Researcher: A threonine on one helix of our target, a DUF86 domain-containing protein from Alicyclobacillaceae, sits against the nanobody's CDR3 loop.

The target sequence is: MFITDQHRTQIRRFLEVMEGQSQILCTIKEHTPDEFQTQPVLQAAAERALHIALECLTDIGNIIIDALVMRDAASYEDIFLILTEEGVFEKEFAEHFVKAVRFRKTLVHDYLDLTHEHVFRVVQEHAEDFATVKTSIAKYVQLT

The starting nanobody is: EVQLVESGGGLVQAGGSLRLSCVASGITLEHGILAWYRQPPGNERDWVATILGGLTDYADSVKGRFTVSRDNAKNTLYLQMNSLEPEDTATYYCWDLKANIWGQGTLVTVSS

Modelled complex:
């Protein structure tokens, strides 16, 4: 039960996608709230980038959990919690970033309640955090 | 390395048309979030248009007169500008959102 080179190849591909979404989110973060509220393409770009980045985390988490035969995840959030228990993420970072992980439910399942203000707030608070997620995962699986 | 090179600017009479091009290298534009901005003389850059896949957005001042489009085979972004007015005089820039890079700009002058 170990991380293979094939697992690392798959994880690298997801991390590259996540990095691309992080760049998009960081650029959107540079806009004012008024600029974001008046540009529907920016709103769509932010929602798409957040969704893809969070899905990459889920897919990477499942690869690691299956390869190391960890406990079964009960939810998307639980995948992140399992990785934190394993020591992939520093505890203070994880307590902060879990808010972004929880936002996935709103983005995917409660989208009728989703507001552009909430999306932009998540971008403002978490856009740069995906770089930390990438670095932490890469270190844990020995991609660095 | 992403590079963006604008062209197609020039002098045009009011009511005329002009098509700007932005050729990209180091990135494939097909899946990019791309925009046109313009900087009127002595002013800050203003947003003009954005394209993401099949979605387009326009500033109110250019809606109905300008069309942003993309030719994936040529890796080129276009701005078709119709019914030009003197207020459209500016240096026009293309911008890639992901890399947050700008081209060098192309000057459009609209005379009466």
């Amino acid at each position: 039960m170990f991380i293979t080179d094939q697992h690392r190849t798959q994880i690298r591909r997801f991390l590259e996608v996540m990095e691309g979404q992080s760049q998009i989110l960081c650029t959107i973060k540079e806009h004012t709230p008024d600029e974001f509220q008046t540009q529907p393409v920016l709103q769509a770009a932010a929602e798409r980038a957040l969704h893809i980045a969070l899905e990459c985390l889920t897919d990477i988490g499942n690869i690691i959990i299956d390869a190391l035969v960890m406990r079964d995840a009960a939810s998307y959030e639980d995948i992140f919690l399992i990785l934190t228990e394993e020591g992939v993420f520093e505890k203070e970072f994880a307590e902060h970033f879990v808010k972004a992980v929880r936002f996935r439910k709103t983005l995917v399942h409660d989208y009728l309640d989703l507001t552009h203000e909430h999306v932009f707030r998540v971008v403002q608070e978490h856009a740069e955090d995906f770089a930390t997620v990438k670095t932490s995962i890469a270190k844990y699986v020995q991609l660095t | 390395e992403v590079q963006l090179v604008e062209s197609g600017g020039g002098l045009v009479q009011a009511g005329g048309s002009l098509r700007l091009s932005c050729v990209a290298s180091g990135i494939t534009l097909e899946h990019g979030i791309l925009a046109w901005y313009r900087q009127p003389p002595g002013n800050e850059r203003d947003w003009v248009a954005t394209i993401l896949g099949g979605l387009t957005d326009y500033a109110d001042s250019v809606k109905g007169r300008f069309t942003v489009s993309r030719d994936n085979a040529k890796n080129t972004l276009y701005l078709q500008m119709n019914s030009l007015e003197p207020e459209d005089t500016a240096t026009y820039y293309c911008w890639d959102l992901k890399a947050n890079i700008w081209g060098q700009g192309t000057l459009v002058t609209v005379s009466s």

Modeller: That is Thr27, numbering each chain sequentially rather than by an antibody scheme. CDR3 also covers the target's Ile24 and Ile28, while CDR2 lies over Pro40, Val41 and Ala45. Every structure and outcome here comes from prediction, not measurement.

Researcher: Taking the best design so far as our baseline, does mutating the binder with Asp57→Trp outperform it?

Modeller: No, it is predicted to do far worse. Asp57, in CDR2, rests on the target's Pro40 and Val41 and hydrogen-bonds to the Val41 backbone. With tryptophan, no reliable pose emerges, perhaps because that bond is sacrificed.

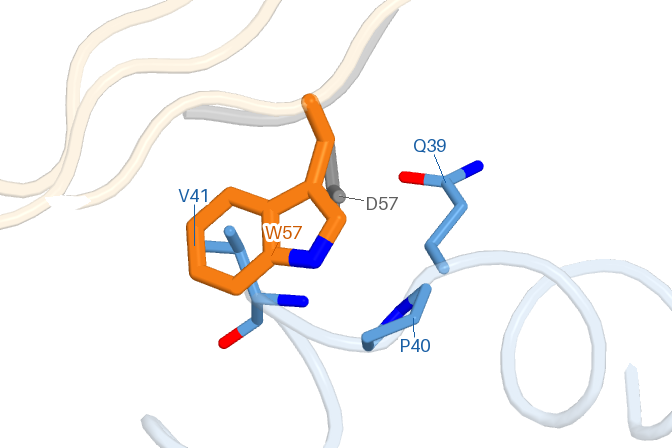
Asp57→Trp laid onto the earlier pose near Gln39, Pro40 and Val41, with the old side chain gray, the new orange and target residues blue. Here and below, any dashes link polar atoms that lie close in one sampled model; the text goes by what most predictions agree on, which may be fewer bonds.

Researcher: Predict the consequence of Thr50→Ser.

Modeller: Probably much stronger engagement, making this the baseline. Both side chains touch the target's Val41, but losing a methyl seems to let CDR2 settle differently. The binder's Leu52 trades Val41 for Ala44, its Ile33 reaches Ala45, and its His31 gains a backbone hydrogen bond with Arg48.

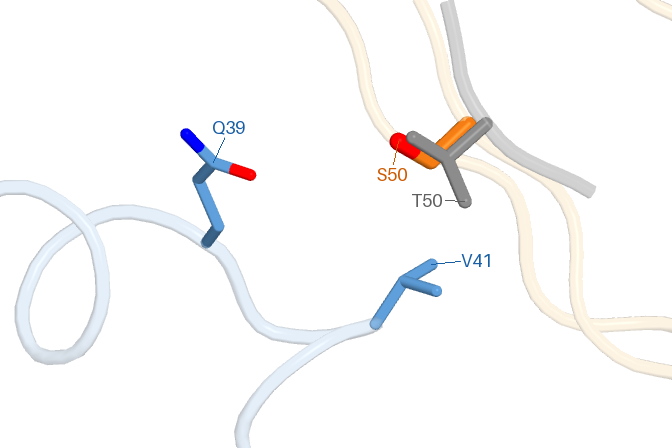
Thr50→Ser beside the target's Gln39 and Val41.

Researcher: Up, down or flat after Gly53→Asp?

Modeller: Up, in the prediction, so we keep it. This CDR2 glycine has no steady contact, whereas aspartate forms a salt bridge with the target's Arg48. That charge pairing likely explains the gain.

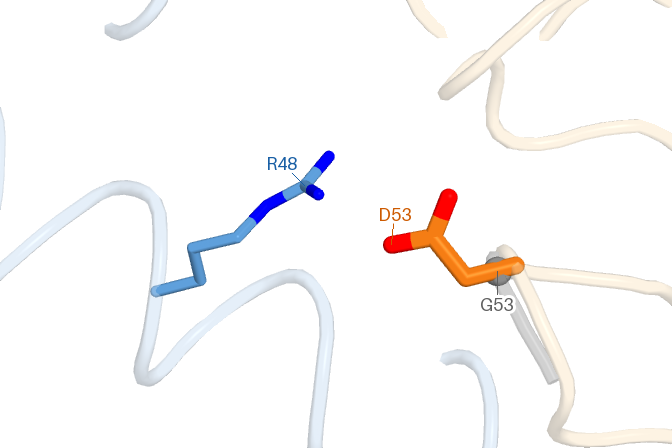
Gly53→Asp with the target's Arg48.

Researcher: Does Asp57→Trp outperform this new baseline?

Modeller: No, predicted performance is on par, so aspartate stays. Tryptophan keeps the target's Pro40 and Val41 and adds Ala44, while nearby contacts come and go. Asp57 lacks its hydrogen bond in this baseline, so there may be less to lose.

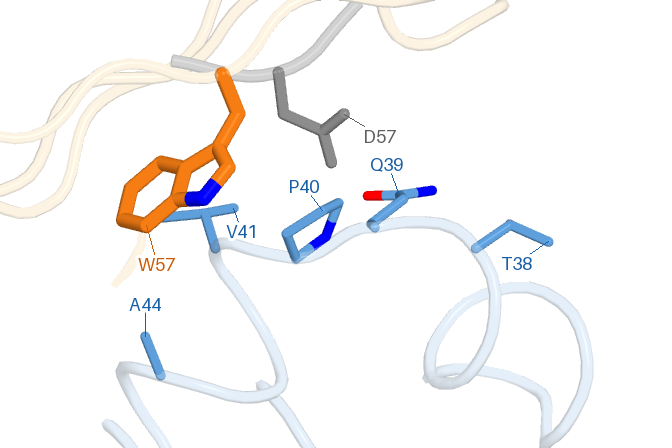
Asp57→Trp near the target's Pro40, Val41 and Ala44.

Researcher: What do you expect from Lys98→Met?

Modeller: Probably much weaker engagement. Lys98, in CDR3, lies across the target's Gly20 and Ile24. Methionine retains only Ile24, and neighbouring Leu97 loses its backbone hydrogen bond to Thr27. Lysine's reach may help seat the loop.

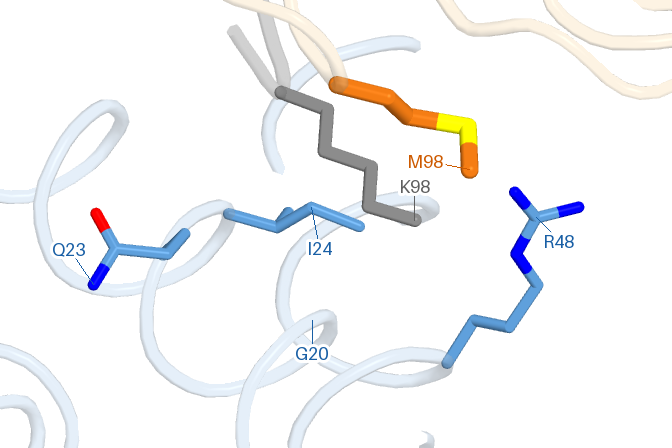
Lys98→Met with the target's Gly20, Gln23 and Ile24.

Researcher: Which way does binding go after Leu97→Phe?

Modeller: Sharply down, as modelled. Leu97 nestles among the target's Ile24, Thr27 and Ile28. The phenylalanine variant has no dependable pose, suggesting that a rigid ring fits this hydrophobic patch poorly.

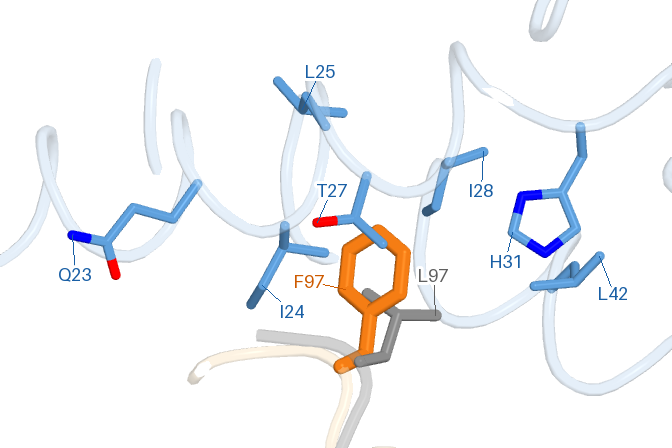
Leu97→Phe laid onto the earlier pose near the target's Ile24, Thr27 and Ile28.

Researcher: Is it fair to say Ser50→Gly beats the baseline?

Modeller: Yes, it is predicted to, and it takes over. Glycine only grazes the target's Val41, where serine packs against it, but the binder's Asp57 regains its bond to the Val41 backbone. Threonine, serine and glycine together suggest that less bulk lets CDR2 sit better.

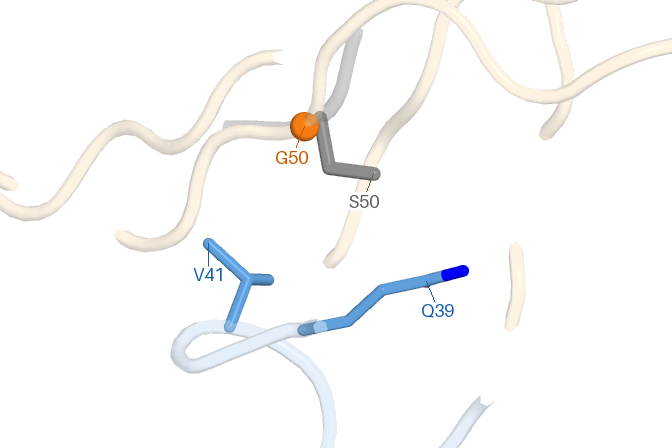
Ser50→Gly beside the target's Gln39 and Val41.

Researcher: Predict the effect of Ala99→Phe.

Modeller: Probably no change in engagement, so alanine stays. It has no lasting contact from its place in CDR3, and phenylalanine merely brushes the target's Gln23, apparently burying too little surface to matter.

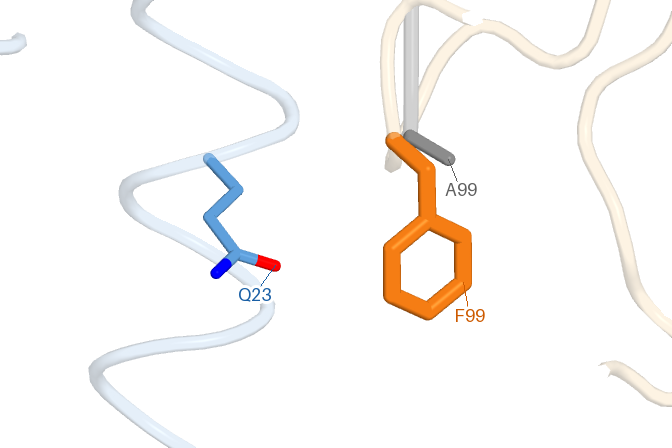
Ala99→Phe near the target's Gln23.

Researcher: Up, down or flat for Trp95→Leu?

Modeller: Far down, by prediction. Trp95, in CDR3, rests on the target's Thr27 and His31, while leucine hardly reaches Thr27. The pose shifts, pulling the binder's Ile33 off Ile24 and its Leu52 off Ala44 and Ala45. The broad ring probably sets the docking angle.

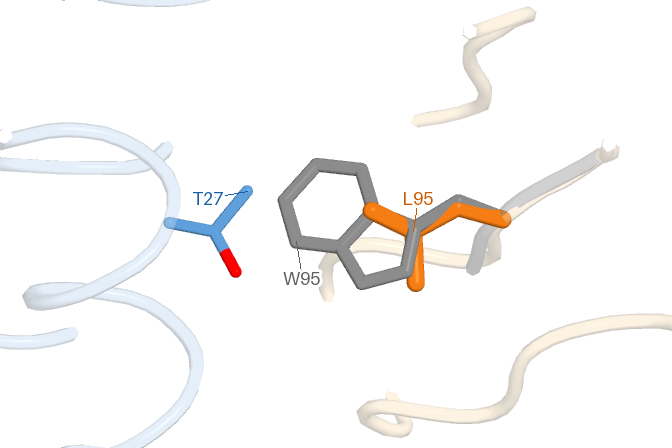
Trp95→Leu by the target's Thr27, with the old binder laid onto the new pose.

Researcher: Does Gly54→Ser outperform the baseline?

Modeller: No, the two are predicted to be level, and glycine remains. Neither residue at this CDR2 position touches the target consistently, so the hydroxyl seems to add nothing.

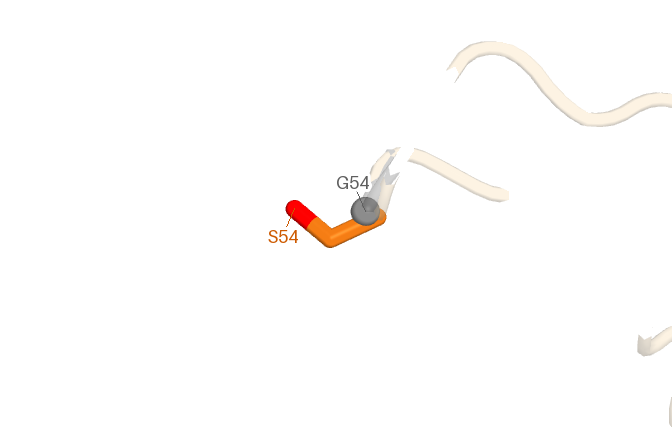
Gly54→Ser, with no target residue close enough to draw.

Researcher: What should Asp57→Glu do to engagement?

Modeller: Probably weaken it. Glutamate keeps the charge and the packing on the target's Pro40 and Val41, but loses the backbone hydrogen bond, and the binder's Leu55 leaves Val41. New contacts elsewhere apparently cannot compensate. One extra methylene may misplace the carboxylate.

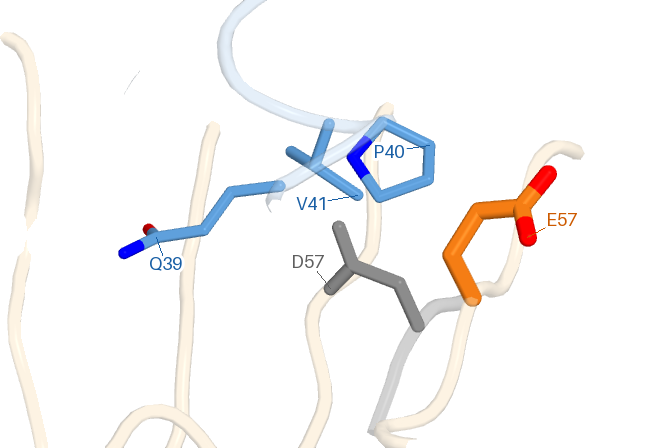
Asp57→Glu with the target's Gln39, Pro40 and Val41.

Researcher: Does binding rise, fall or hold after Leu52→Phe?

Modeller: It is predicted to hold, so we retain leucine. Both cover the target's Ala44 and Ala45, and the ring adds Val41 and Arg48. The contacts don't explain why that wider coverage brings no gain.

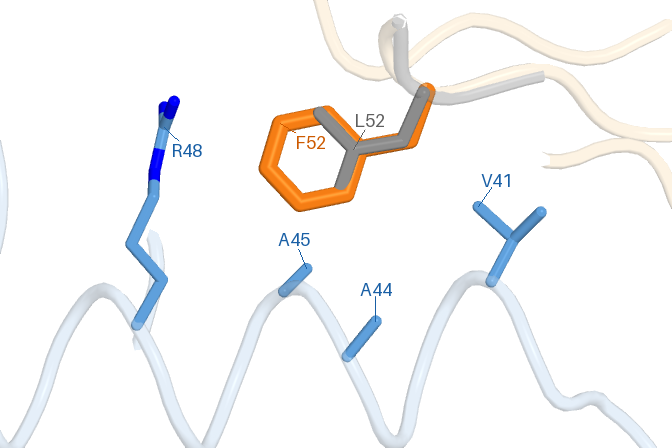
Leu52→Phe among the target's Val41, Ala44, Ala45 and Arg48.

Researcher: Would Trp95→Thr beat the baseline?

Modeller: No, it is expected to fall far short. Threonine keeps no steady hold on the target's Thr27 or His31. The pose shifts, and the binder's framework Tyr37 meets those residues instead. As with leucine, a smaller side chain seems unable to replace the ring.

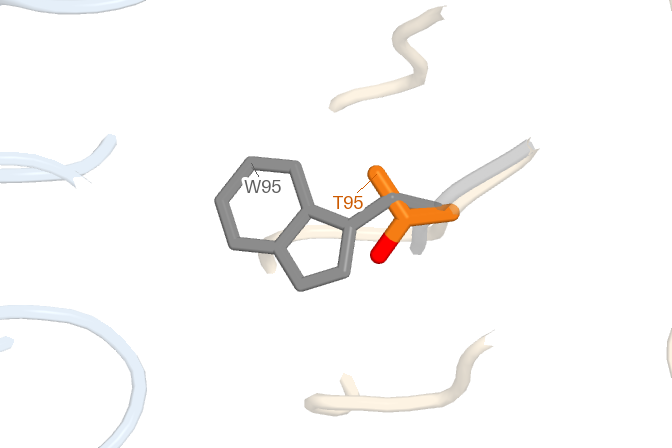
Trp95→Thr, with the old binder laid onto the new pose and no target residue near enough to draw.

Researcher: Predict the consequence of Leu55→Tyr.

Modeller: Probably much weaker engagement. Both residues contact the target's Pro40 and Val41, but with tyrosine the binder's Asp57 loses Val41, hydrogen bond included, and Leu52 loses Ala45. The larger ring may crowd its CDR2 neighbours out of place.

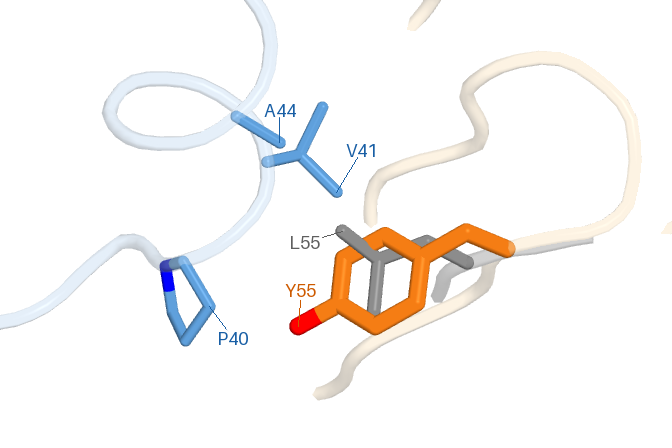
Leu55→Tyr with the target's Pro40, Val41 and Ala44.

Researcher: Up, down or flat after Leu97→Thr?

Modeller: Steeply down, in the prediction. Leucine's packing and its backbone bond to the target's Thr27 give way to glancing contacts with Ile24, Ala45 and Arg48 in a shifted pose. Threonine is likely too short and polar for this patch.

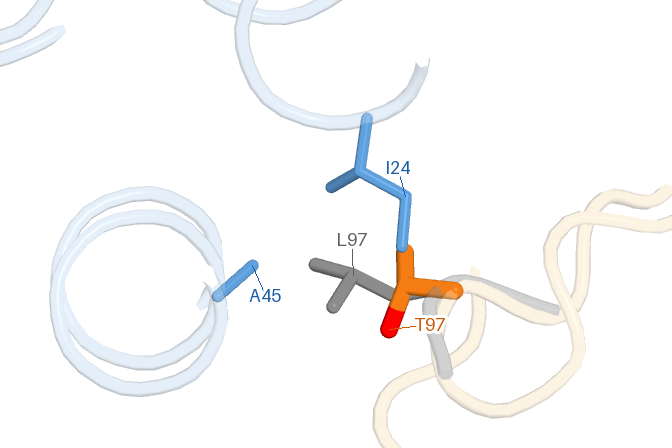
Leu97→Thr near the target's Ile24 and Ala45, with the old binder laid onto the new pose.

Researcher: Does Leu97→Val outperform the baseline?

Modeller: No, it is predicted to underperform, though less severely than threonine. Valine preserves the target's Ile24 and Thr27 contacts and the backbone bond, but misses Ile28. Being nonpolar seems to help, with leucine's length needed to complete the fit.

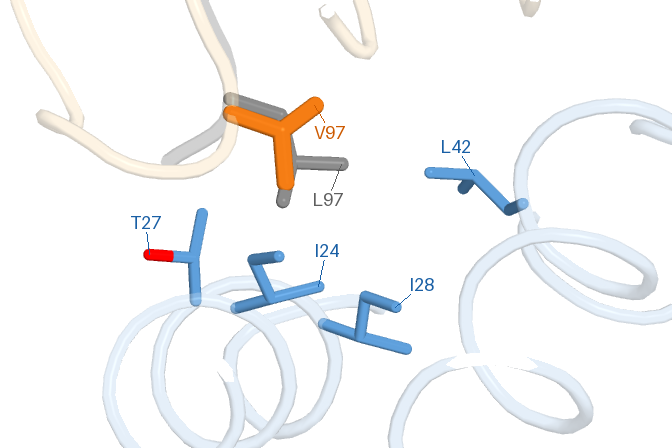
Leu97→Val among the target's Ile24, Thr27, Ile28 and Leu42.

Researcher: What do you predict for Asn100→Gln?

Modeller: Probably weaker engagement. Both CDR3 amides touch the target's Thr27, and glutamine adds a hydrogen bond to Glu30 that the baseline lacks. The contacts leave this decline unexplained.

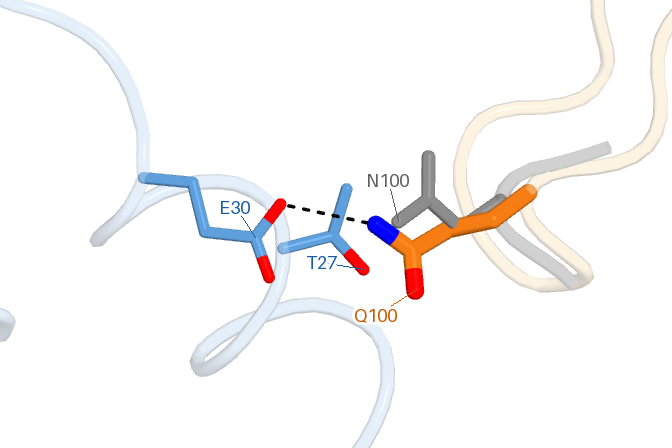
Asn100→Gln with the target's Thr27 and Glu30.

Researcher: Which design is best overall?

Modeller: The one carrying Thr50→Gly + Gly53→Asp. It is predicted to bind far better than the start, with a confidently modelled interface.

Its sequence is: EVQLVESGGGLVQAGGSLRLSCVASGITLEHGILAWYRQPPGNERDWVAGILDGLTDYADSVKGRFTVSRDNAKNTLYLQMNSLEPEDTATYYCWDLKANIWGQGTLVTVSS

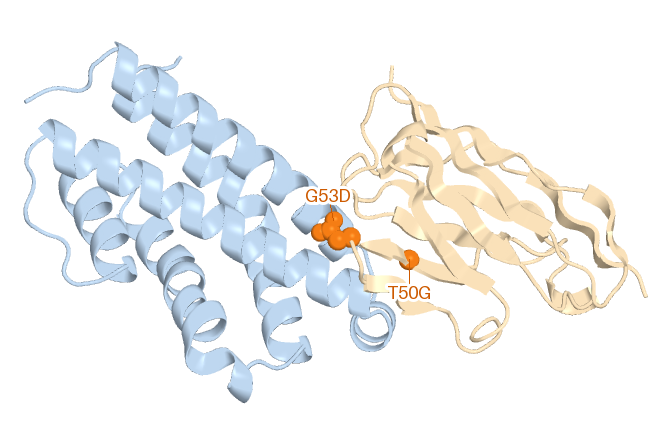
The final complex, with the target pale blue, the binder pale orange and side chains that differ from the start as orange spheres.

Researcher: So what does this target want from a binder?

Modeller: Along the helix bearing Thr27, the predictions favor a closely fitted CDR3: the broad ring of Trp95 on the target's Thr27 and His31, Leu97 among Ile24, Thr27 and Ile28, and the long Lys98 across Gly20 and Ile24. Asparagine is preferred to glutamine at binder position 100.

In CDR2, they favor minimal bulk at 50, an aspartate at 53 to pair with the target's Arg48, and another at 57 to bond with the Val41 backbone. Leucine or phenylalanine at 52 covers Ala44 and Ala45, while Leu55 suits Pro40 and Val41.

They argue against shrinking Trp95, making Leu97 shorter, polar or aromatic, putting methionine at 98 or tyrosine at 55, and lengthening Asp57. The changes at 54 and 99 offer no predicted benefit, and added contacts alone do not reliably improve a design.